The surface covered by this antibody Fv was mostly helical, with a hydrophobic patch beside a polar stretch carrying both basic and acidic side chains. It belonged to a winged helix DNA-binding domain-containing protein from Burkholderiaceae. All structures and binding outcomes here were computed rather than measured.

Target sequence: MEQGPSFPKLDDIERKLLNSIAEASLDGKPFLISDVIFANSIGSPATLSRRLTNLVNKELIVYSSDGDNRKKFLELTPKSKKYFAKLDELINAASAKKTR

Starting Fv: VH: EVHLVESGGALVKPGGSLKLSCAASGFTFSSYAMSWVRQTPDKRLEWVATIFADGITTYYPDSVKGQFTISRDNAKNTLYLQMSSLKSEDTAMYYCSIYISDEKEYWGQGTSVTVSS VL: DVLMTQTPLSLPVSLGDQASISCKSSQSVEDSDGKSYLEWYLQKPGQSPKLLVYKASNRASGVPDRFSGSGSGTDFTLKISRVEAEDLGTYYCFQTLLSPPAFGGGTKLEIK

The two are predicted to dock like this:
Amino acid sequence: MEQGPSFPKLDDIERKLLNSIAEASLDGKPFLISDVIFANSIGSPATLSRRLTNLVNKELIVYSSDGDNRKKFLELTPKSKKYFAKLDELINAASAKKTR
Amino acid sequence: EVHLVESGGALVKPGGSLKLSCAASGFTFSSYAMSWVRQTPDKRLEWVATIFADGITTYYPDSVKGQFTISRDNAKNTLYLQMSSLKSEDTAMYYCSIYISDEKEYWGQGTSVTVSS
Amino acid sequence: DVLMTQTPLSLPVSLGDQASISCKSSQSVEDSDGKSYLEWYLQKPGQSPKLLVYKASNRASGVPDRFSGSGSGTDFTLKISRVEAEDLGTYYCFQTLLSPPAFGGGTKLEIK
């Protein structure tokens, strides 16, 4: 693994949350907190809210509003999109080695 | 500097309603979940509500579910607790609290609610 | 619901003594990351609670090194190596892993 610019350290729950948000994004679904919680059953309100806060502090997610500001959605930041692009690159490289 | 100030505490009769406010400053209010915690006269502490930064996702313990409603106005940097059908057991000091990071958790000074006939 | 049991309920000490406070949870508060989600707070008279320790053993910013937390899973201890007058008040443990989040009943640290 190349030593690059600092990637934020994630605990197991933070990683699960970030992956769930990314998967919902790929499925074209709204990024509501309730959708992530319902699908994953990730602990108490304190655990979930603190882990989401940590992802915000690490600049990996943001809250955004719909056009009339009635609902807020979770969005991946450019930083987290770069993270998933790097992860996909490593997975593809590992798969190519297996095929050869 | 994180600063939380609760207000709206009062003496109310049983069955009454009351809305508490928590004015917040010193951080990006719209990015953080917030909670209400109460301290009864016997000094026990009880978590009573959390609202996530989305302003929609809320949680309550069974003891107050259906009785309390947490809400927020991100434009005013204000957290609220609407209390209804108040009982003597709801007599407490009510604090708002926030988790910013593991080392930075803050509580306001509290506002006092007394439910008595 | 998770029951958090603190002992003793009252702890009389002399200044300069070591103090030790126990907190037990009815269920493990250790998550899959191997960390126990247990906090300690001090509430001085007339004040709101202030964070002392997070994740069982980490001191919060500005907390003196005479405070140390230990334990994992269900059994936790807060120690004060040399009690000072400013340490007097009520200590609470608080678990954040399981729903609902829950406080212990408190331990009042007071002068003999």

Binder residues carry H: for the heavy chain or L: for the light, and target residues have no prefix. Numbering runs sequentially along each chain. Every step mutated the template, meaning the best design so far.

## Step 1: Across the heavy loops

H:Ser31 to Gly, H:Phe52 to Ile and H:Glu105 to Asp came together. The serine had grazed Val56 and Tyr63, the phenylalanine had nestled among Ile33, Pro45, Leu48, Ser49 and Leu52, and the glutamate had formed a salt bridge with Arg50.

The trio seemed to diminish predicted affinity. Isoleucine kept only Ile33 and Ser49, aspartate fell short of Arg50, and the light chain's bridges to Arg51 disappeared. The shorter side chains probably sacrificed both packing and charge pairing.

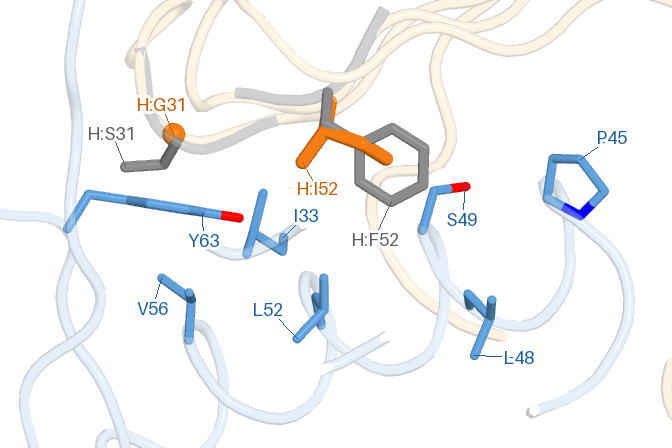
H:Phe52 to Ile and H:Ser31 to Gly, with old side chains gray, new ones orange, and target residues including Ile33, Leu52 and Tyr63 blue. The close-ups each come from a single predicted structure, whose polar contacts are dashed; some don't hold up in repeat predictions, and the text doesn't count them.

## Step 2: A longer acid

L:Asp31 to Glu lengthened a CDR-L1 residue that had paired with Arg51. The mutation left modelled binding about as it was, and the template stayed. Glutamate lay against Ile13 instead, and L:Asp33 also lost Arg51, suggesting that these bridges were dispensable.

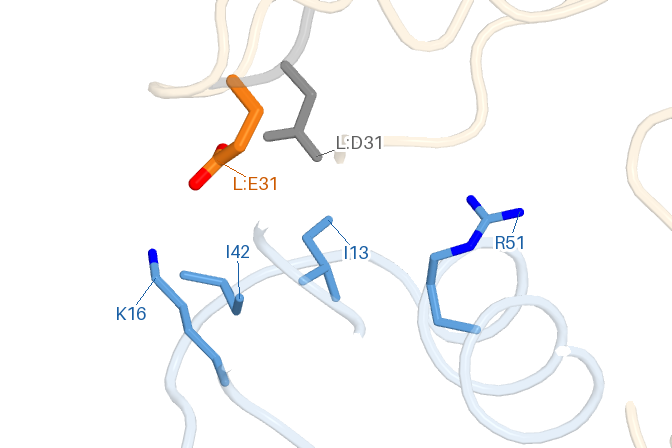
L:Asp31 to Glu near target Ile13, Lys16, Ile42 and Arg51.

## Step 3: Resizing in both chains

This step combined H:Tyr59 to Trp, L:Asp31 to Gly and L:Ser99 to Met. The tyrosine had rested on Ile37 and Pro45, the aspartate had bridged to Arg51, and the serine had touched Ser44.

The computed verdict was a large loss. No reliable binding arrangement emerged, so contacts could not identify the cause.

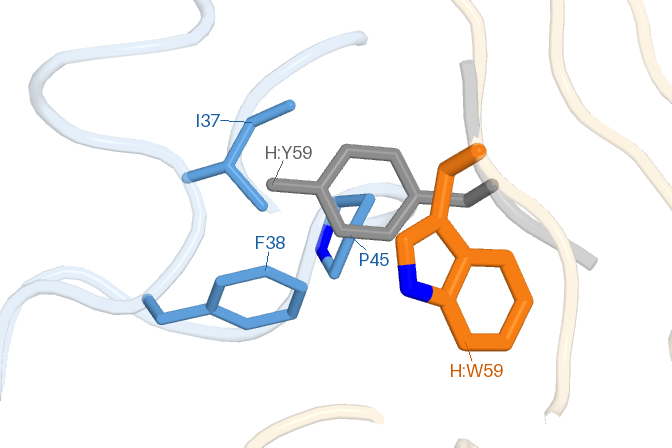
H:Tyr59 to Trp near target Ile37, Phe38 and Pro45.

## Step 4: An arginine in CDR-H3

H:Tyr99 to Arg replaced a ring that had lain against Arg50 and Thr53 while hydrogen bonding to Asn54. The prediction was strongly unfavorable. The Fv could not be placed with confidence, plausibly because the mutation removed aromatic packing and brought positive charge toward Arg50.

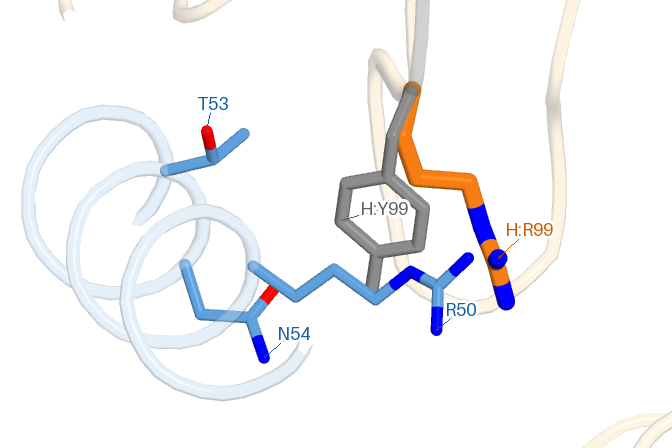
H:Tyr99 to Arg near target Arg50, Thr53 and Asn54.

## Step 5: A serine in CDR-L1

L:Asp33 to Ser removed an acid that had bridged to Arg51 but also sat near Asp11. The variant was predicted to bind more strongly and became the template.

Serine settled against Asp12. The light chain lost further contacts with Arg51, while H:Tyr99 gained a hydrogen bond to it and H:Phe52 reached Ile37. A neutral side chain likely suited the target's acidic loop better.

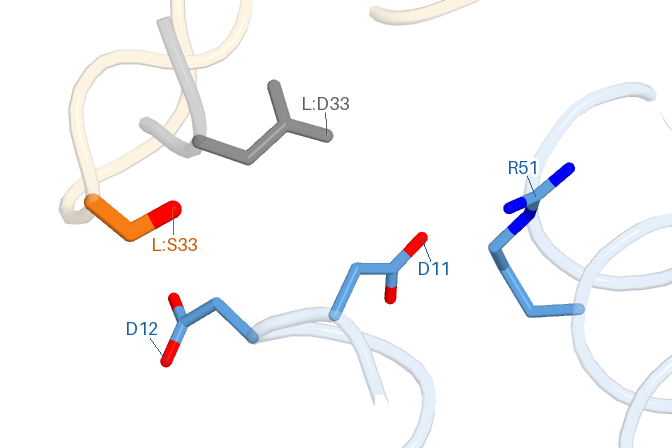
L:Asp33 to Ser near target Asp11, Asp12 and Arg51.

## Step 6: Charge and bulk

H:Asp102 to Arg accompanied L:Ser33 to Ile and L:Leu97 to Phe. The aspartate had paired with Arg51, the serine had touched Asp12, and the leucine's backbone had hydrogen bonded to that of Ser44.

With these installed, the Fv was expected to be a far inferior binder. It found no dependable position on the target. Turning Arg51's partner into another arginine was a plausible cause, though not an isolated one.

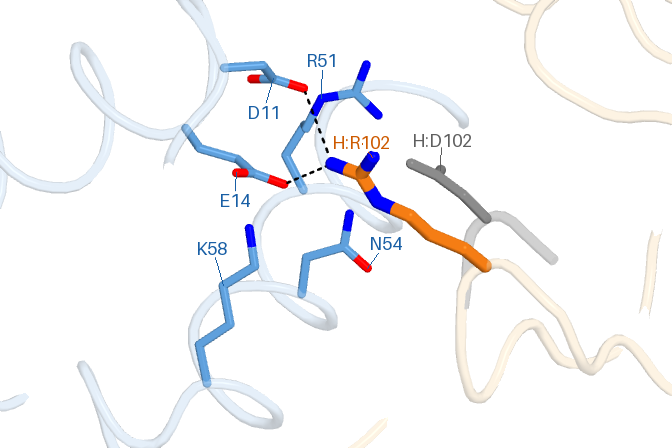
H:Asp102 to Arg near target Glu14, Arg51 and Asn54.

## Step 7: A ring in CDR-L1

L:Asp31 to Phe replaced an acid that now sat close to Asp12. It seemed to leave predicted affinity intact and was not kept. The ring met Asp12, Ile13 and Ile42, but L:Ser32 lost Lys16 and L:Ser33 lost Asp12, perhaps cancelling the benefit.

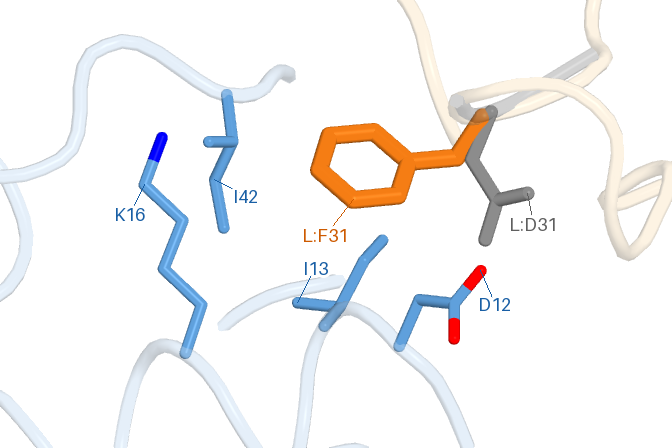
L:Asp31 to Phe near target Asp12, Ile13, Lys16 and Ile42.

## Step 8: CDR-H2 and both third loops

The mutations were H:Asp54 to Ser, H:Ile100 to Val and L:Phe94 to Tyr. The aspartate had touched Ile33 and Lys72, the isoleucine's backbone had bonded to Asn57, and the phenylalanine had brushed Arg50.

Together they greatly weakened modelled binding. Serine lost Ile33 and H:Tyr32 lost its hydrogen bond to Asn57, while valine and tyrosine kept their predecessors' contacts. Such modest shifts did not explain the size of the drop.

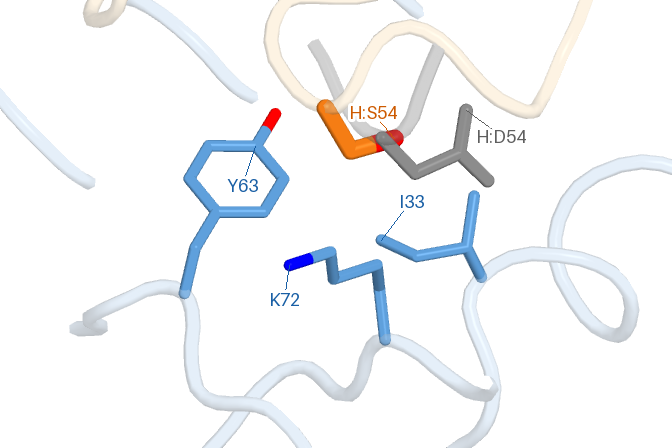
H:Asp54 to Ser near target Ile33, Tyr63 and Lys72.

## Step 9: Branched side chains

H:Ile100 to Val returned with H:Ser31 to Leu and L:Leu98 to Thr. The isoleucine had held Asn57 through its backbone, the serine had lacked a steady partner, and L:Leu98 had skimmed Ser44.

The computed verdict was neutral, and the template stayed. H:Leu31 gained Tyr63, valine kept the backbone bond, and H:Tyr32 again lost Asn57. This hinted that valine alone had not caused the previous drop.

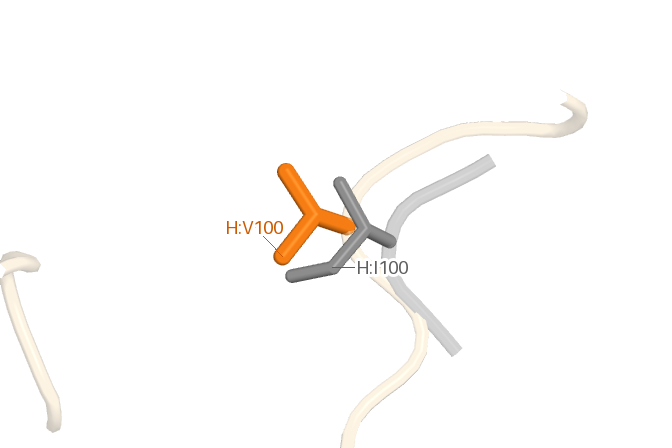
H:Ile100 to Val, with no target residue close enough to draw.

## Step 10: Light-chain charges

L:Glu39 to Asp was paired with L:Thr96 to Lys. The glutamate had bridged to Arg50, while the threonine had touched Ala46 and bonded to Ser44 through its backbone.

The pair was predicted to be highly unfavorable, and no convincing complex formed. A shorter acid and a long cation near Arg50 could each have disrupted its charge pairing.

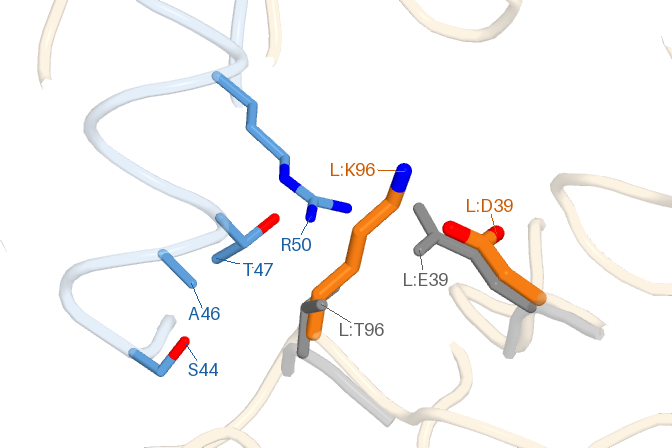
L:Thr96 to Lys and L:Glu39 to Asp, laid onto the template's pose near target Ser44, Ala46, Thr47 and Arg50.

## Step 11: The third loops

H:Tyr99 to Ile came with H:Ser101 to Asp and L:Leu98 to Gln. The tyrosine had contacted Arg50, Arg51, Thr53 and Asn54, whereas the serine had only grazed Asn54 and the leucine Ser44.

The variant was predicted to bind less strongly than the template. Isoleucine retained only Arg50, the other new residues made glancing contacts, and hydrogen bonds to Asn57 vanished. As in step 4, losing tyrosine's ring and hydroxyl probably mattered.

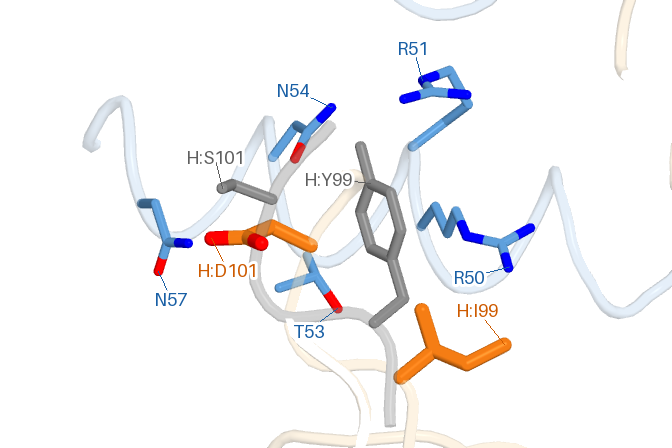
H:Tyr99 to Ile and H:Ser101 to Asp near target Arg50, Arg51, Thr53, Asn54 and Asn57.

## Step 12: Adding and removing methyls

H:Ala53 to Val enlarged a residue resting on Tyr63, while L:Thr96 to Ser trimmed the one contacting Ser44 and Ala46. With both installed, the Fv was expected to be a superior binder, and it became the template.

Valine stayed on Tyr63, and serine kept the backbone bond to Ser44 but released Ala46. L:Tyr37 regained Arg51. Valine may have filled its space better, but the contacts did not settle which mutation helped.

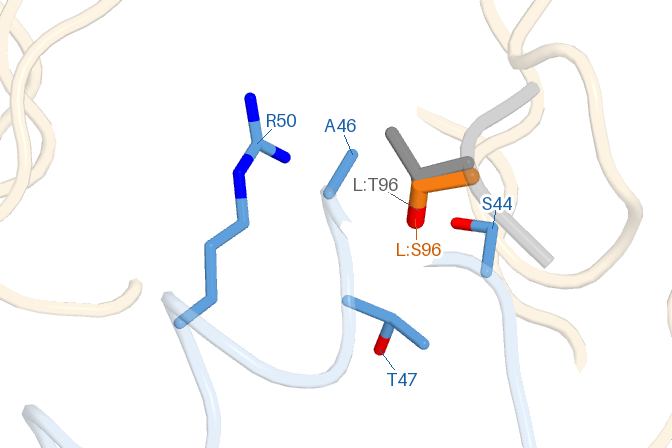
L:Thr96 to Ser near target Ser44, Ala46, Thr47 and Arg50.

## Step 13: Around the rim

This step made H:Ser31 to Asp, L:Lys35 to Thr and L:Leu98 to His. The serine had brushed Tyr63 and the leucine Ser44, while the lysine had no steady contact.

The combination seemed to enhance predicted affinity, and all three were carried forward. H:Asp31 formed a salt bridge with Lys71, which also engaged H:Ser30 and H:Val53. Threonine and histidine hardly met the target, making the Lys71 network the likeliest explanation, although no mutation was tested alone.

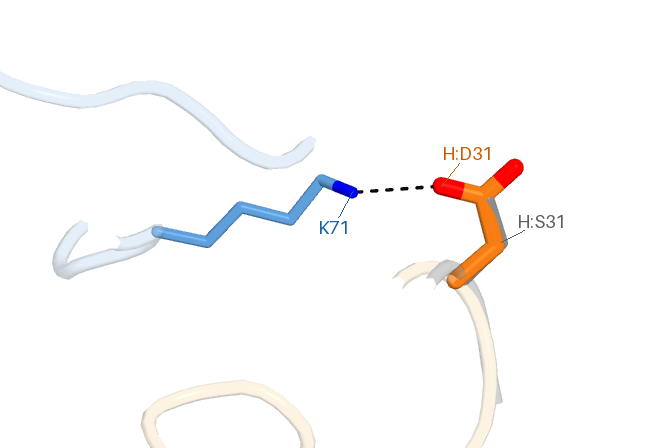
H:Ser31 to Asp beside target Lys71.

## Step 14: Revisiting earlier residues

H:Asp31 to Leu, H:Ile100 to Val and L:Ser96 to Thr changed Lys71's partner and the residues whose backbones held Asn57 and Ser44. They weakened modelled binding.

Both backbone bonds survived and threonine recovered Ala46, but the Lys71 network dissolved. Leucine had been tolerated here in step 9, perhaps because there was then no salt bridge to lose.

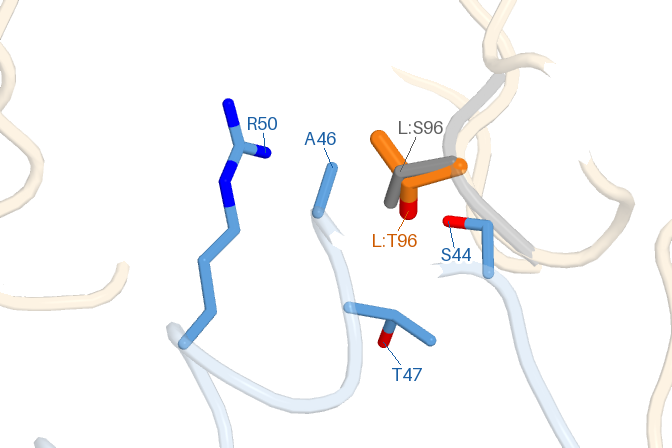
L:Ser96 to Thr near target Ser44, Ala46, Thr47 and Arg50.

## Step 15: The heavy loops again

H:Asp31 to Leu joined H:Phe52 to Tyr and H:Glu105 to Gly. The acids had paired with Lys71 and Arg50 respectively, and the ring had covered Ile33, Ile37, Ser49 and Leu52.

The computed verdict was a loss. Tyrosine preserved the packing and added hydrogen bonds to the backbones of Pro45 and Ser49. Both salt bridges disappeared, however, probably outweighing any benefit.

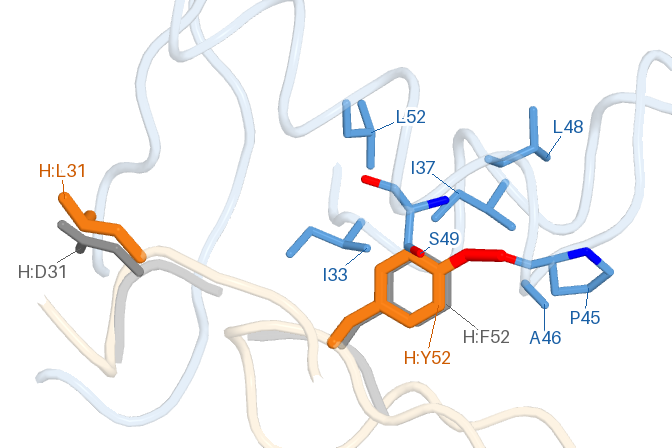
H:Phe52 to Tyr and H:Asp31 to Leu, with target Ile33, Ile37, Pro45, Ser49 and Leu52.

## Step 16: A methionine in CDR-L1

L:Glu39 to Met exchanged a salt-bridge partner of Arg50 for a nonpolar side chain of similar size. The prediction was strongly unfavorable. Methionine only skimmed Arg50, and CDR-H1 lost Lys71. The arginine apparently needed a polar partner here.

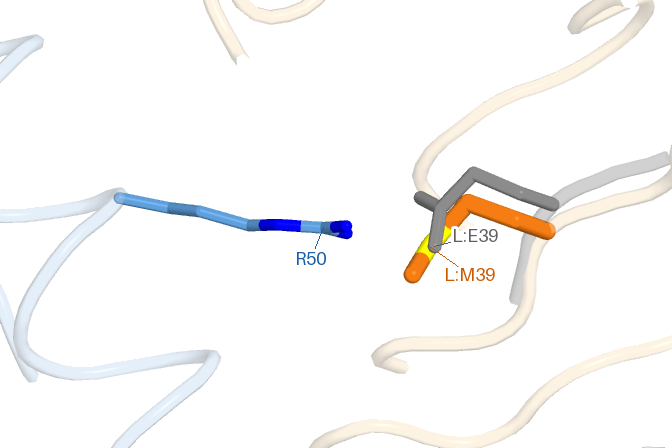
L:Glu39 to Met beside target Arg50.

## Step 17: An amide in CDR-L1

L:Glu39 to Gln kept the shape of Arg50's partner without its charge. The variant was predicted to bind less strongly than the template.

Glutamine hydrogen bonded to Arg50, and CDR-H1 again lost Lys71. The drop was milder than with methionine, suggesting that a hydrogen bond partly replaced the salt bridge.

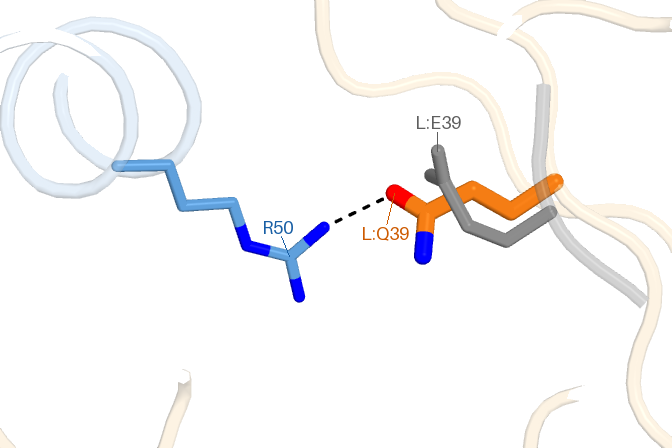
L:Glu39 to Gln beside target Arg50.

## What the target wanted

The best design came from step 13 and was predicted to bind far better than the start. It carried H:Ser31 to Asp, H:Ala53 to Val, L:Asp33 to Ser, L:Lys35 to Thr, L:Thr96 to Ser and L:Leu98 to His.

Final Fv: VH: EVHLVESGGALVKPGGSLKLSCAASGFTFSDYAMSWVRQTPDKRLEWVATIFVDGITTYYPDSVKGQFTISRDNAKNTLYLQMSSLKSEDTAMYYCSIYISDEKEYWGQGTSVTVSS VL: DVLMTQTPLSLPVSLGDQASISCKSSQSVEDSSGTSYLEWYLQKPGQSPKLLVYKASNRASGVPDRFSGSGSGTDFTLKISRVEAEDLGTYYCFQSLHSPPAFGGGTKLEIK

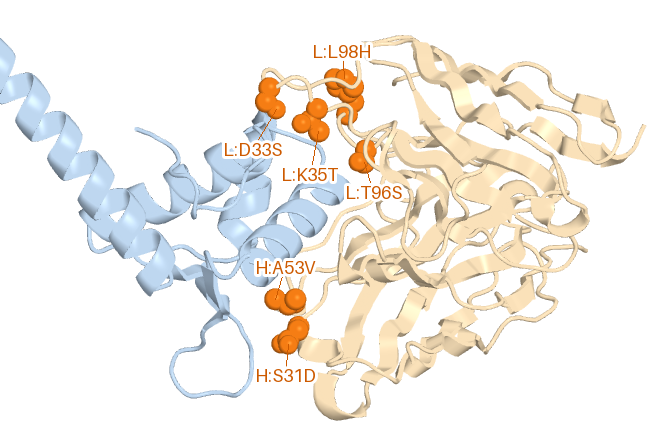
The final complex, with the target pale blue, the binder pale orange, and side chains that differ from the start as orange spheres.

The predictions favored acids facing the target's basic residues. The clearest case was L:Glu39 at Arg50, and combined mutations also pointed to H:Glu105 at Arg50, H:Asp102 at Arg51 and H:Asp31 at Lys71. Beside the acidic Asp11 and Asp12, they instead preferred neutral L:Ser33.

They also favored H:Tyr99, whose ring and hydroxyl served the helix from Arg50 to Asn54, and, less certainly, an aromatic ring like H:Phe52 on the patch around Ile33 and Leu52. CDR-L3 held Ser44 through its backbone, with a small side chain at L:96. The changes to avoid were shortening or neutralizing Arg50's partners, replacing H:Tyr99, and bringing positive charge toward Arg50 or Arg51.